Q: The target is a xylose isomerase-like TIM barrel domain-containing protein from a Clostridia bacterium, possibly just one domain of it.

Target sequence: MSYEDQRKSVIDTLSEASKIVENAGITLILEPLNSLVNIAHKGHKGCFLNSAREGAKIIREINHKSIQLLFDIYHMQIMEGNVLSTIENNIDIISHIEGAGVPGRHELWMGELNYSNIIKRINELGYKEYFGLEYLPTVDSEKSLEMTKELLSC

Starting minibinder: SKSEEFKKKILEAIKKKAKKVKFIDDPKANSIPVNGLTLHFLKKKPKPKKIKEGGGFKIVAYMLRKIKR

The predicted pose of the binder on its target:
Amino acid sequence: MSYEDQRKSVIDTLSEASKIVENAGITLILEPLNSLVNIAHKGHKGCFLNSAREGAKIIREINHKSIQLLFDIYHMQIMEGNVLSTIENNIDIISHIEGAGVPGRHELWMGELNYSNIIKRINELGYKEYFGLEYLPTVDSEKSLEMTKELLSC
Amino acid sequence: SKSEEFKKKILEAIKKKAKKVKFIDDPKANSIPVNGLTLHFLKKKPKPKKIKEGGGFKIVAYMLRKIKR
């Protein structure tokens, strides 16, 4: 199937699914993934949806409160960058945000992203949902998580 | 058509999964693929309480493991 045929099929399917999941009290959350990193647990070569810009267009075309966006900063930094502007422009349809360091998918203080500033901006936008930590610890996992939580409380 | 049959299979999968999703506080506990999408099924508890965690949002962690040798 062409991309446009797949895109249309996804929109049609999720439009019908929106009523089913709403009646069950469920929100479906789409997660765009990076398609550039060819390492297990760090990338998803061949995924259909690899852009938050495109994911947002699909979600807005469906136009149903039960279909929302999972914005994974790790994946979208790799694919698109401009992560703060993207979050700001789409905060109305984001139900879950995740983070990890880029490159490497390690702790938030590792790599090129300023997570202290990102967290500050997310809070300024009034985001009250979950922040997900999906990453590969570089030290003992409990110690790594403790240090990460201290950063997130700033 | 193949497109309609594919859509029907995915809708059935979503319907079956939706019946089994329970109230949880883990946004990624349930997922299925749809045309190369990863869809997560989120069913939050209806009772909001005061949340006093880092910056006013809740934290959840998923530790990735290295691929087994």

A: All structures and effects on binding here come from computed models of the complex, not from measurements.

Q: The first trial puts isoleucine in place of the binder's Lys28, in a loop. What happens?

A: It is predicted to be damaging, so the starting design remains the parent. The lysine lies against the target's Leu70, His96 and Glu98 and forms salt bridges with Glu98 and Glu134. Isoleucine touches only Glu134, and the binder's Asp25 also loses its backbone hydrogen bond to target Tyr130. This acidic patch probably needs a long, positively charged side chain.

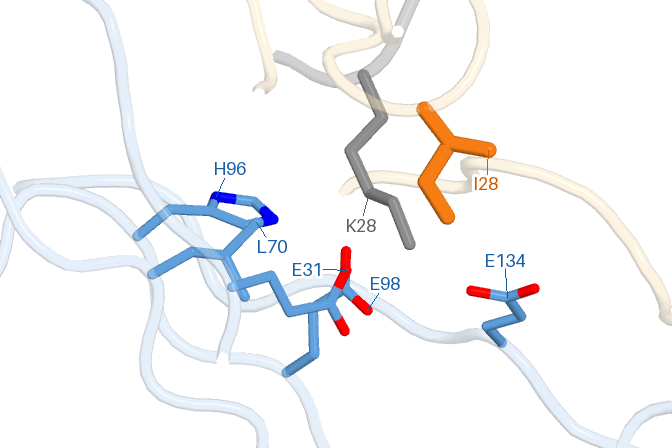
Isoleucine in place of binder Lys28 near target Glu31, Leu70, His96, Glu98 and Glu134, with the old side chain gray, the new one orange and target residues blue. Here and below, any dashes link polar atoms that lie close in one sampled model; a bond that most other predictions lack is treated as absent in the text.

Q: What about leucine in place of Ile67, near the binder's C-terminus?

A: The variant underperforms in silico. Isoleucine rests on the target's Ala40 and His41, whereas leucine meets Leu136 instead. The binder's Asp25 and Pro27 lose contacts with target Tyr130, and its Lys28 leaves target His96 and nears the like-charged Arg105. Different branching seems enough to unsettle other parts of the interface.

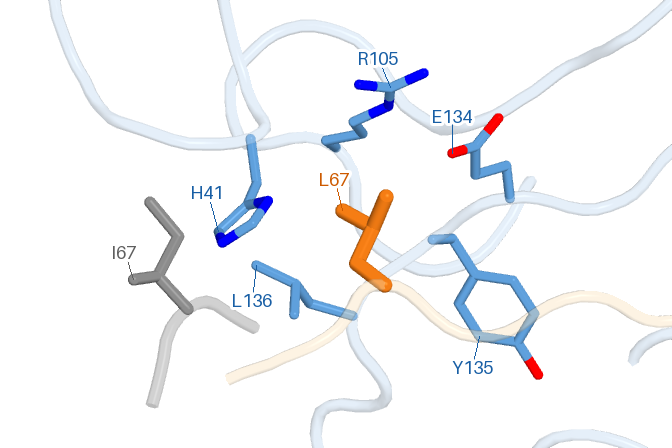
Leucine in place of binder Ile67, with the old binder overlaid on the new pose, near target His41, Arg105, Glu134, Tyr135 and Leu136.

Q: And phenylalanine in place of Ser3, in the binder's first helix?

A: Predicted affinity is lower. Serine only grazes the target's Met1 and Ser9, while the ring settles against Ser9. That added contact does not explain the loss, though a small polar partner offers an aromatic ring little burial.

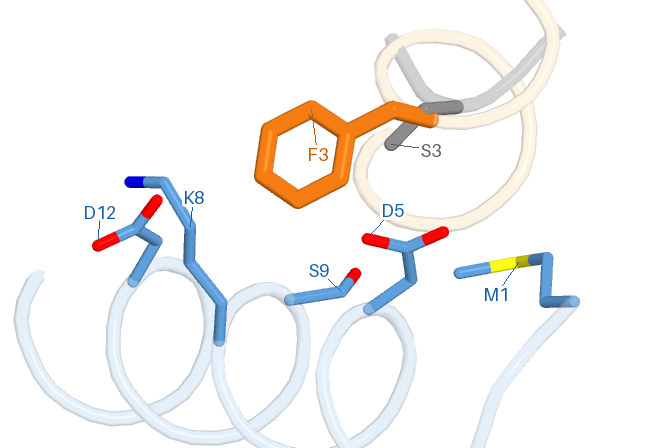
Phenylalanine in place of binder Ser3 beside target Met1, Asp5, Lys8, Ser9 and Asp12.

Q: How does aspartate fare in place of the binder's loop residue Asn35?

A: It is predicted to be severely damaging, and the complex can no longer be modelled reliably. Asparagine merely brushes the target's Phe48, so its contacts cannot account for this. Trading an amide for a negative charge may disturb the loop leading into the binder's second strand.

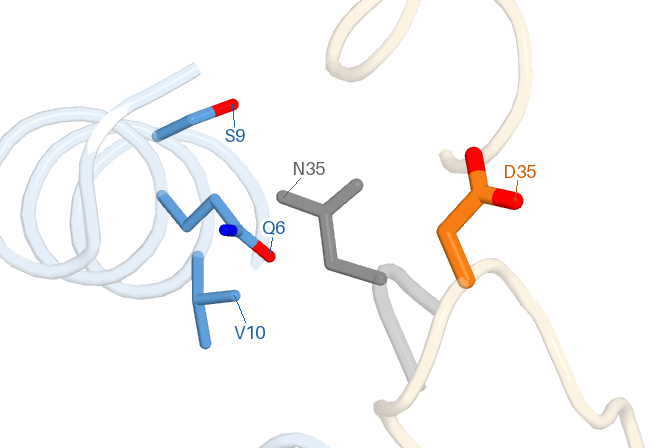
Aspartate in place of binder Asn35, overlaid on the parent's pose, with target Gln6, Ser9 and Val10.

Q: What does aspartate do in place of the binder's neighbouring Gly36?

A: Predicted affinity is far lower, with no trustworthy bound arrangement. Glycine makes a main-chain hydrogen bond with the target's Phe48. Such a close approach may leave little room for a side chain, or may require backbone angles that glycine adopts most easily.

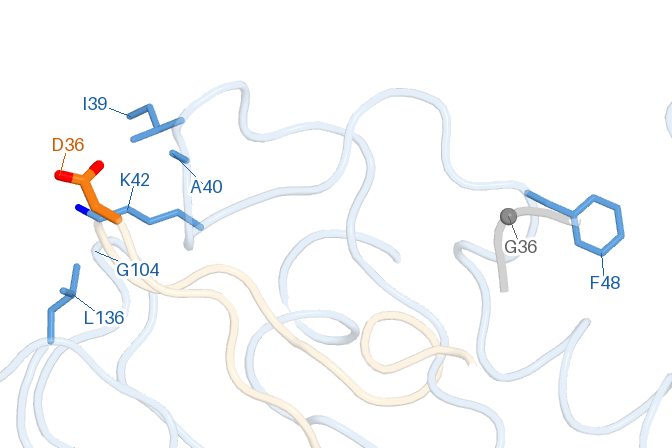
Aspartate in place of binder Gly36, overlaid on the parent's pose, with target Ile39, Ala40, Lys42, Phe48, Gly104 and Leu136.

Q: What follows from glutamate in place of Pro33, in the binder's first strand?

A: This replacement is predicted to be advantageous, and the variant becomes the parent. Neither residue keeps a consistent contact with the target, so the benefit is presumably indirect. Proline lacks a backbone NH and often fits strands poorly, and glutamate might also help by offsetting this lysine-rich binder's charge.

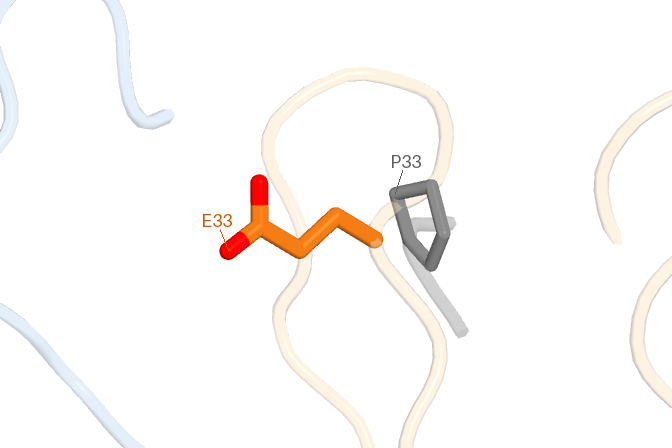
Glutamate in place of binder Pro33, with no target residue near enough to draw.

Q: On that parent, what comes of alanine in place of Gly36?

A: It underperforms in silico and is dropped. Alanine keeps the main-chain hydrogen bond to the target's Phe48 and adds contact with Cys47 and Phe48. However, binder Leu37 comes off Phe48, and binder Ile67 off target His41. Even a methyl group appears to displace its neighbours.

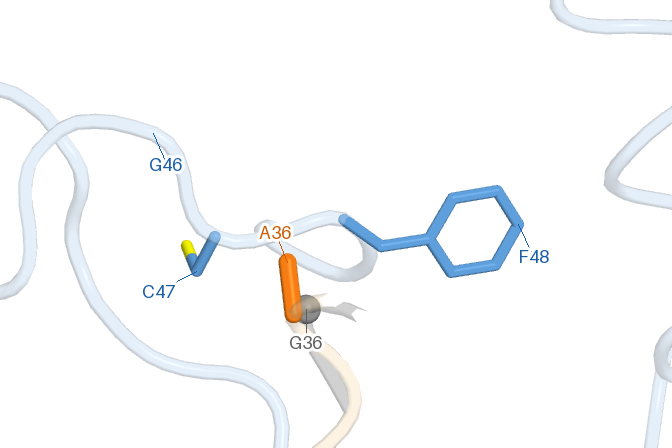
Alanine in place of binder Gly36 beside target Gly46, Cys47 and Phe48.

Q: How about leucine in place of Met63, in the loop after the binder's third strand?

A: Predicted affinity is higher, so leucine is carried forward with Glu33. Methionine touches the target's Tyr135, Pro137 and Leu145, and leucine retains Tyr135 and Pro137 without reaching Leu145. The contacts offer no clear reason for the gain, but a less flexible hydrophobic side chain may sit more steadily here.

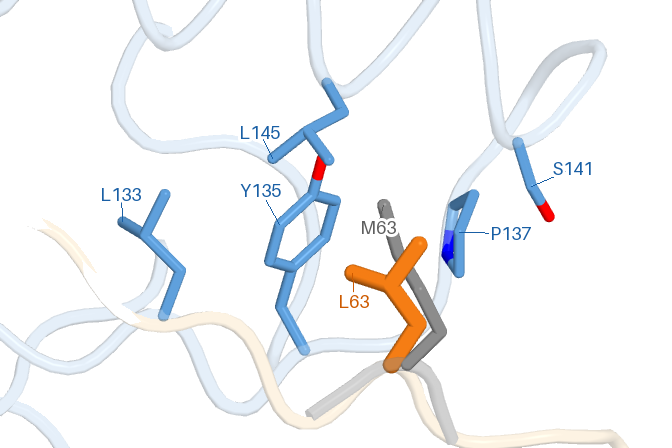
Leucine in place of binder Met63 among target Leu133, Tyr135, Pro137, Ser141 and Leu145.

Q: And tyrosine in place of Leu64, in the same binder loop?

A: It is predicted to be tolerated, with no real change, and the parent keeps leucine. Both residues lie against the target's Glu134, Tyr135 and Leu136 and hydrogen-bond to Tyr135 through the main chain. Tyrosine exchanges contact with target Arg105 for His41 and adds a hydrogen bond to Glu134, while binder Lys7 loses touch with target Asp12. The gains and losses seem to cancel.

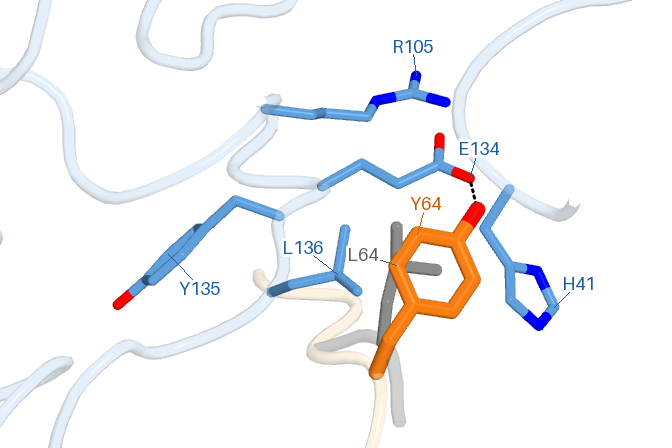
Tyrosine in place of binder Leu64 among target His41, Arg105, Glu134, Tyr135 and Leu136.

Q: What is the result of isoleucine in place of the binder's Gly36?

A: The variant underperforms drastically in silico, and its placement on the target becomes uncertain. Glycine's approach to target Phe48 now looks sensitive to size or backbone shape more than to charge: alanine carries a cost, and the larger aspartate and isoleucine carry a much greater one.

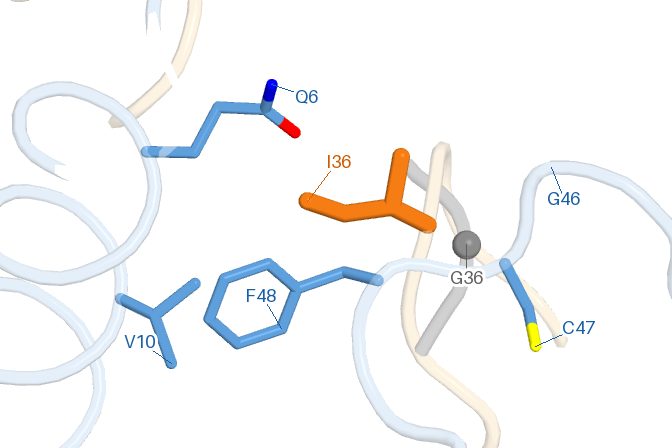
Isoleucine in place of binder Gly36 with target Gln6, Val10, Gly46, Cys47 and Phe48.

Q: What about proline in place of the binder's Lys28?

A: Predicted affinity is much lower. Proline touches only the target's His96, giving up Leu70 and the salt bridges to Glu98 and Glu134. Binder Asp25 also loses contacts with target Tyr130, as does binder Lys7 with target Asp12. Like isoleucine, proline removes the charge, and its rigid ring may additionally distort the loop.

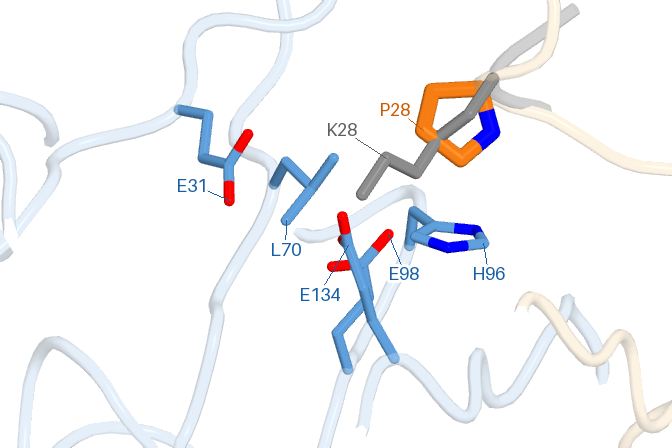
Proline in place of binder Lys28 near target Glu31, Leu70, His96, Glu98 and Glu134.

Q: Does glutamate in place of Lys2, at the start of the binder's first helix, change anything?

A: Predicted affinity is about the same, and the parent stays as it is. Either side chain rests against the target's Met1, so the sign of the charge appears to matter little here.

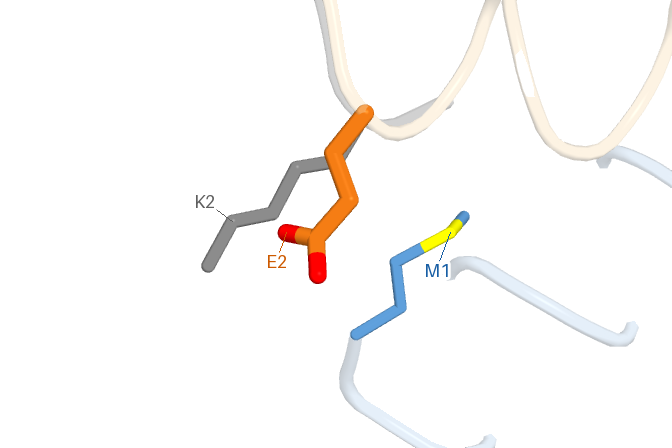
Glutamate in place of binder Lys2 beside target Met1.

Q: How does valine do in place of Tyr62, just past the binder's third strand?

A: That replacement is predicted to be damaging. Tyrosine lies along the target's Glu134 and makes a main-chain hydrogen bond with Leu133. Valine loses both and only skims Leu133. Binder Lys28 gains a salt bridge to target Glu31, apparently too little to compensate. The large ring may help hold the backbone in position for pairing.

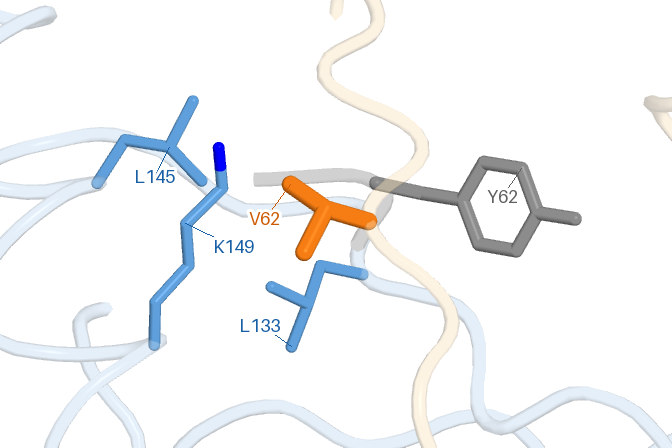
Valine in place of binder Tyr62, with the old binder overlaid on the new pose, near target Leu133, Leu145 and Lys149.

Q: And isoleucine in place of Val60, within that binder strand?

A: It outperforms the parent in silico and is kept. The contacts are unchanged: the side chain leans on the target's Tyr130, and the main chain hydrogen-bonds with Phe131 and Leu133. Isoleucine preserves the beta-branching that suits a strand, and its extra carbon may fill the space beside Tyr130 more fully.

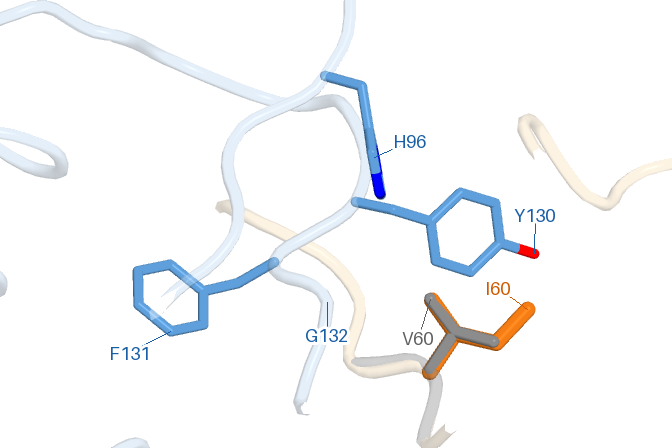
Isoleucine in place of binder Val60 beside target His96, Tyr130, Phe131 and Gly132.

Q: What happens with aspartate in place of Phe57, in the binder loop before that strand?

A: Predicted affinity is lower. Phenylalanine nestles among the target's Ile119, Ile122, Asn123, Tyr127, Lys128, Phe131 and Leu152, whereas aspartate finds no lasting partner. The binder repositions, with its Ile60 meeting target Ile122 and Asn123 and its Lys58 losing the main-chain bond to target Glu129. The ring probably anchors the strand in a largely hydrophobic pocket that is ill suited to a carboxylate.

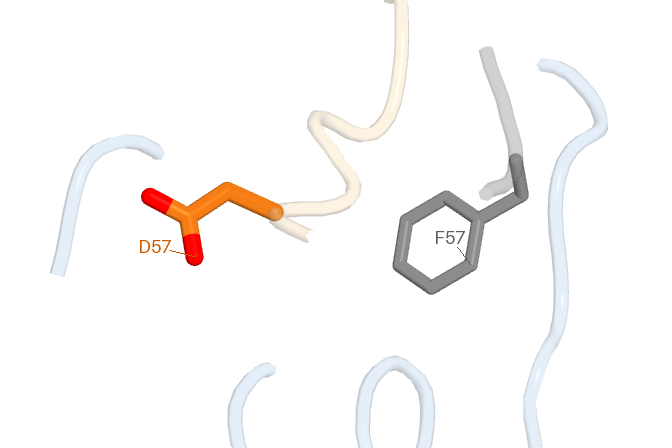
Aspartate in place of binder Phe57, with the old binder overlaid on the new pose and no target residue close enough to show.

Q: What about threonine in place of His40, in the binder's second strand?

A: The variant underperforms in silico. Threonine retains the main-chain bond and side-chain contact with the target's Ile29, but loses histidine's contact with Leu70 and hydrogen bond to Glu31. Although it suits strands, it seems too short to reach these partners.

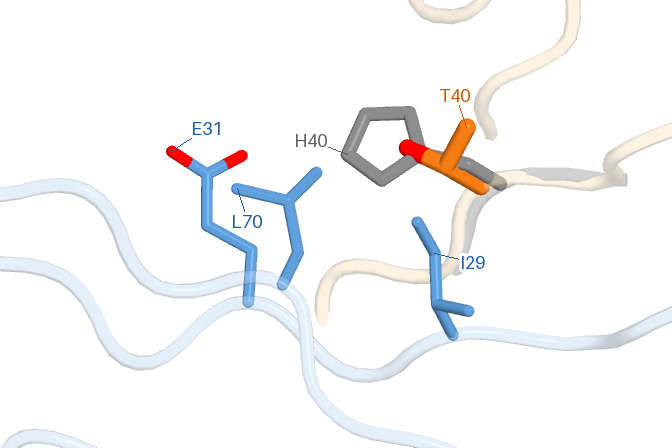
Threonine in place of binder His40 near target Ile29, Glu31 and Leu70.

Q: And histidine in place of Ala61, in the binder's third strand?

A: It is predicted to be damaging. Alanine tucks against the target's Leu145, while histidine loses that contact and hardly reaches Leu133. The binder's Asp25 and Pro27 also lose contacts with target Tyr130, and its Lys28 leaves target His96, though it gains a salt bridge to Glu31. A bulky polar ring probably fits poorly against these leucines.

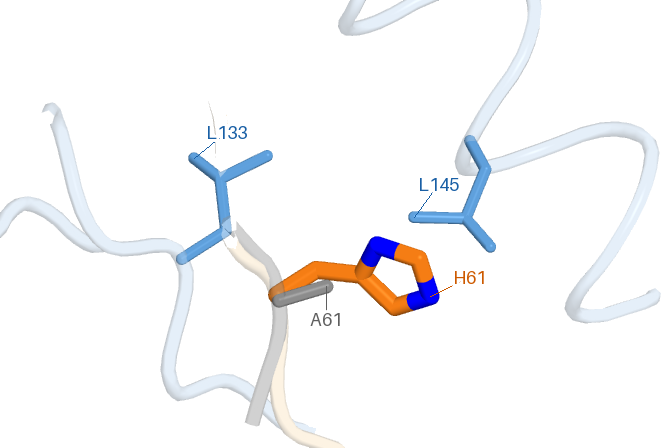
Histidine in place of binder Ala61 beside target Leu133 and Leu145.

Q: Which design comes out best overall?

A: The one with glutamate in place of Pro33, isoleucine in place of Val60 and leucine in place of Met63. It far outperforms the starting design in silico, and its interface is modelled with confidence.

Its sequence is: SKSEEFKKKILEAIKKKAKKVKFIDDPKANSIEVNGLTLHFLKKKPKPKKIKEGGGFKIIAYLLRKIKR

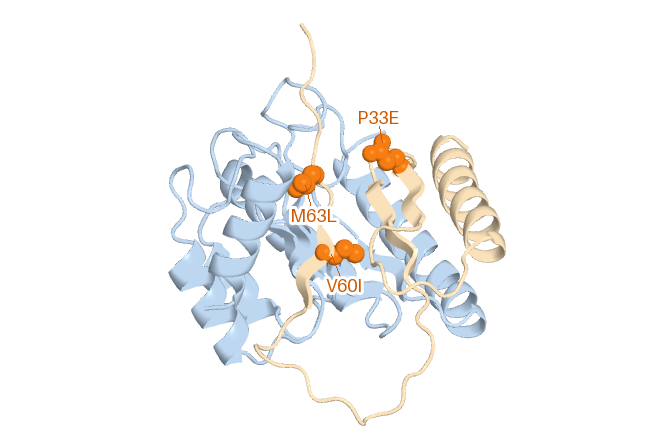
The whole final complex, with the target pale blue, the binder pale orange and side chains that differ from the start as orange spheres.

Q: What does this target want from a binder?

A: The predictions favor a binder that pairs its backbone with the target's exposed strands: binder residues 38 to 42 along target Thr27 to Glu31, and binder residues 58 to 64 along target Glu129 to Tyr135. The binder's first helix adds hydrophobic contact through Phe6, Ile10, Leu11 and Ile14, though none of these is varied here.

Among the binder's side chains, the models favor a large hydrophobic anchor at Phe57, a long positive residue at Lys28 for target Glu98 and Glu134, and a hydrogen-bonding ring at His40 for target Glu31. They also prefer isoleucine at 60, small alanine at 61, tyrosine at 62, leucine at 63 and isoleucine at 67, with glutamate over proline at 33. Position 64 accepts leucine or tyrosine, and position 2 either charge.

They argue against adding a side chain at the binder's Gly36, placing aspartate at 35 or 57, removing the charge at 28, shortening 40 or 62, and putting a bulky ring at 3 or 61. The predicted gains come from refining residues that already fit and from replacing a strand proline, while added contacts alone do not reliably help.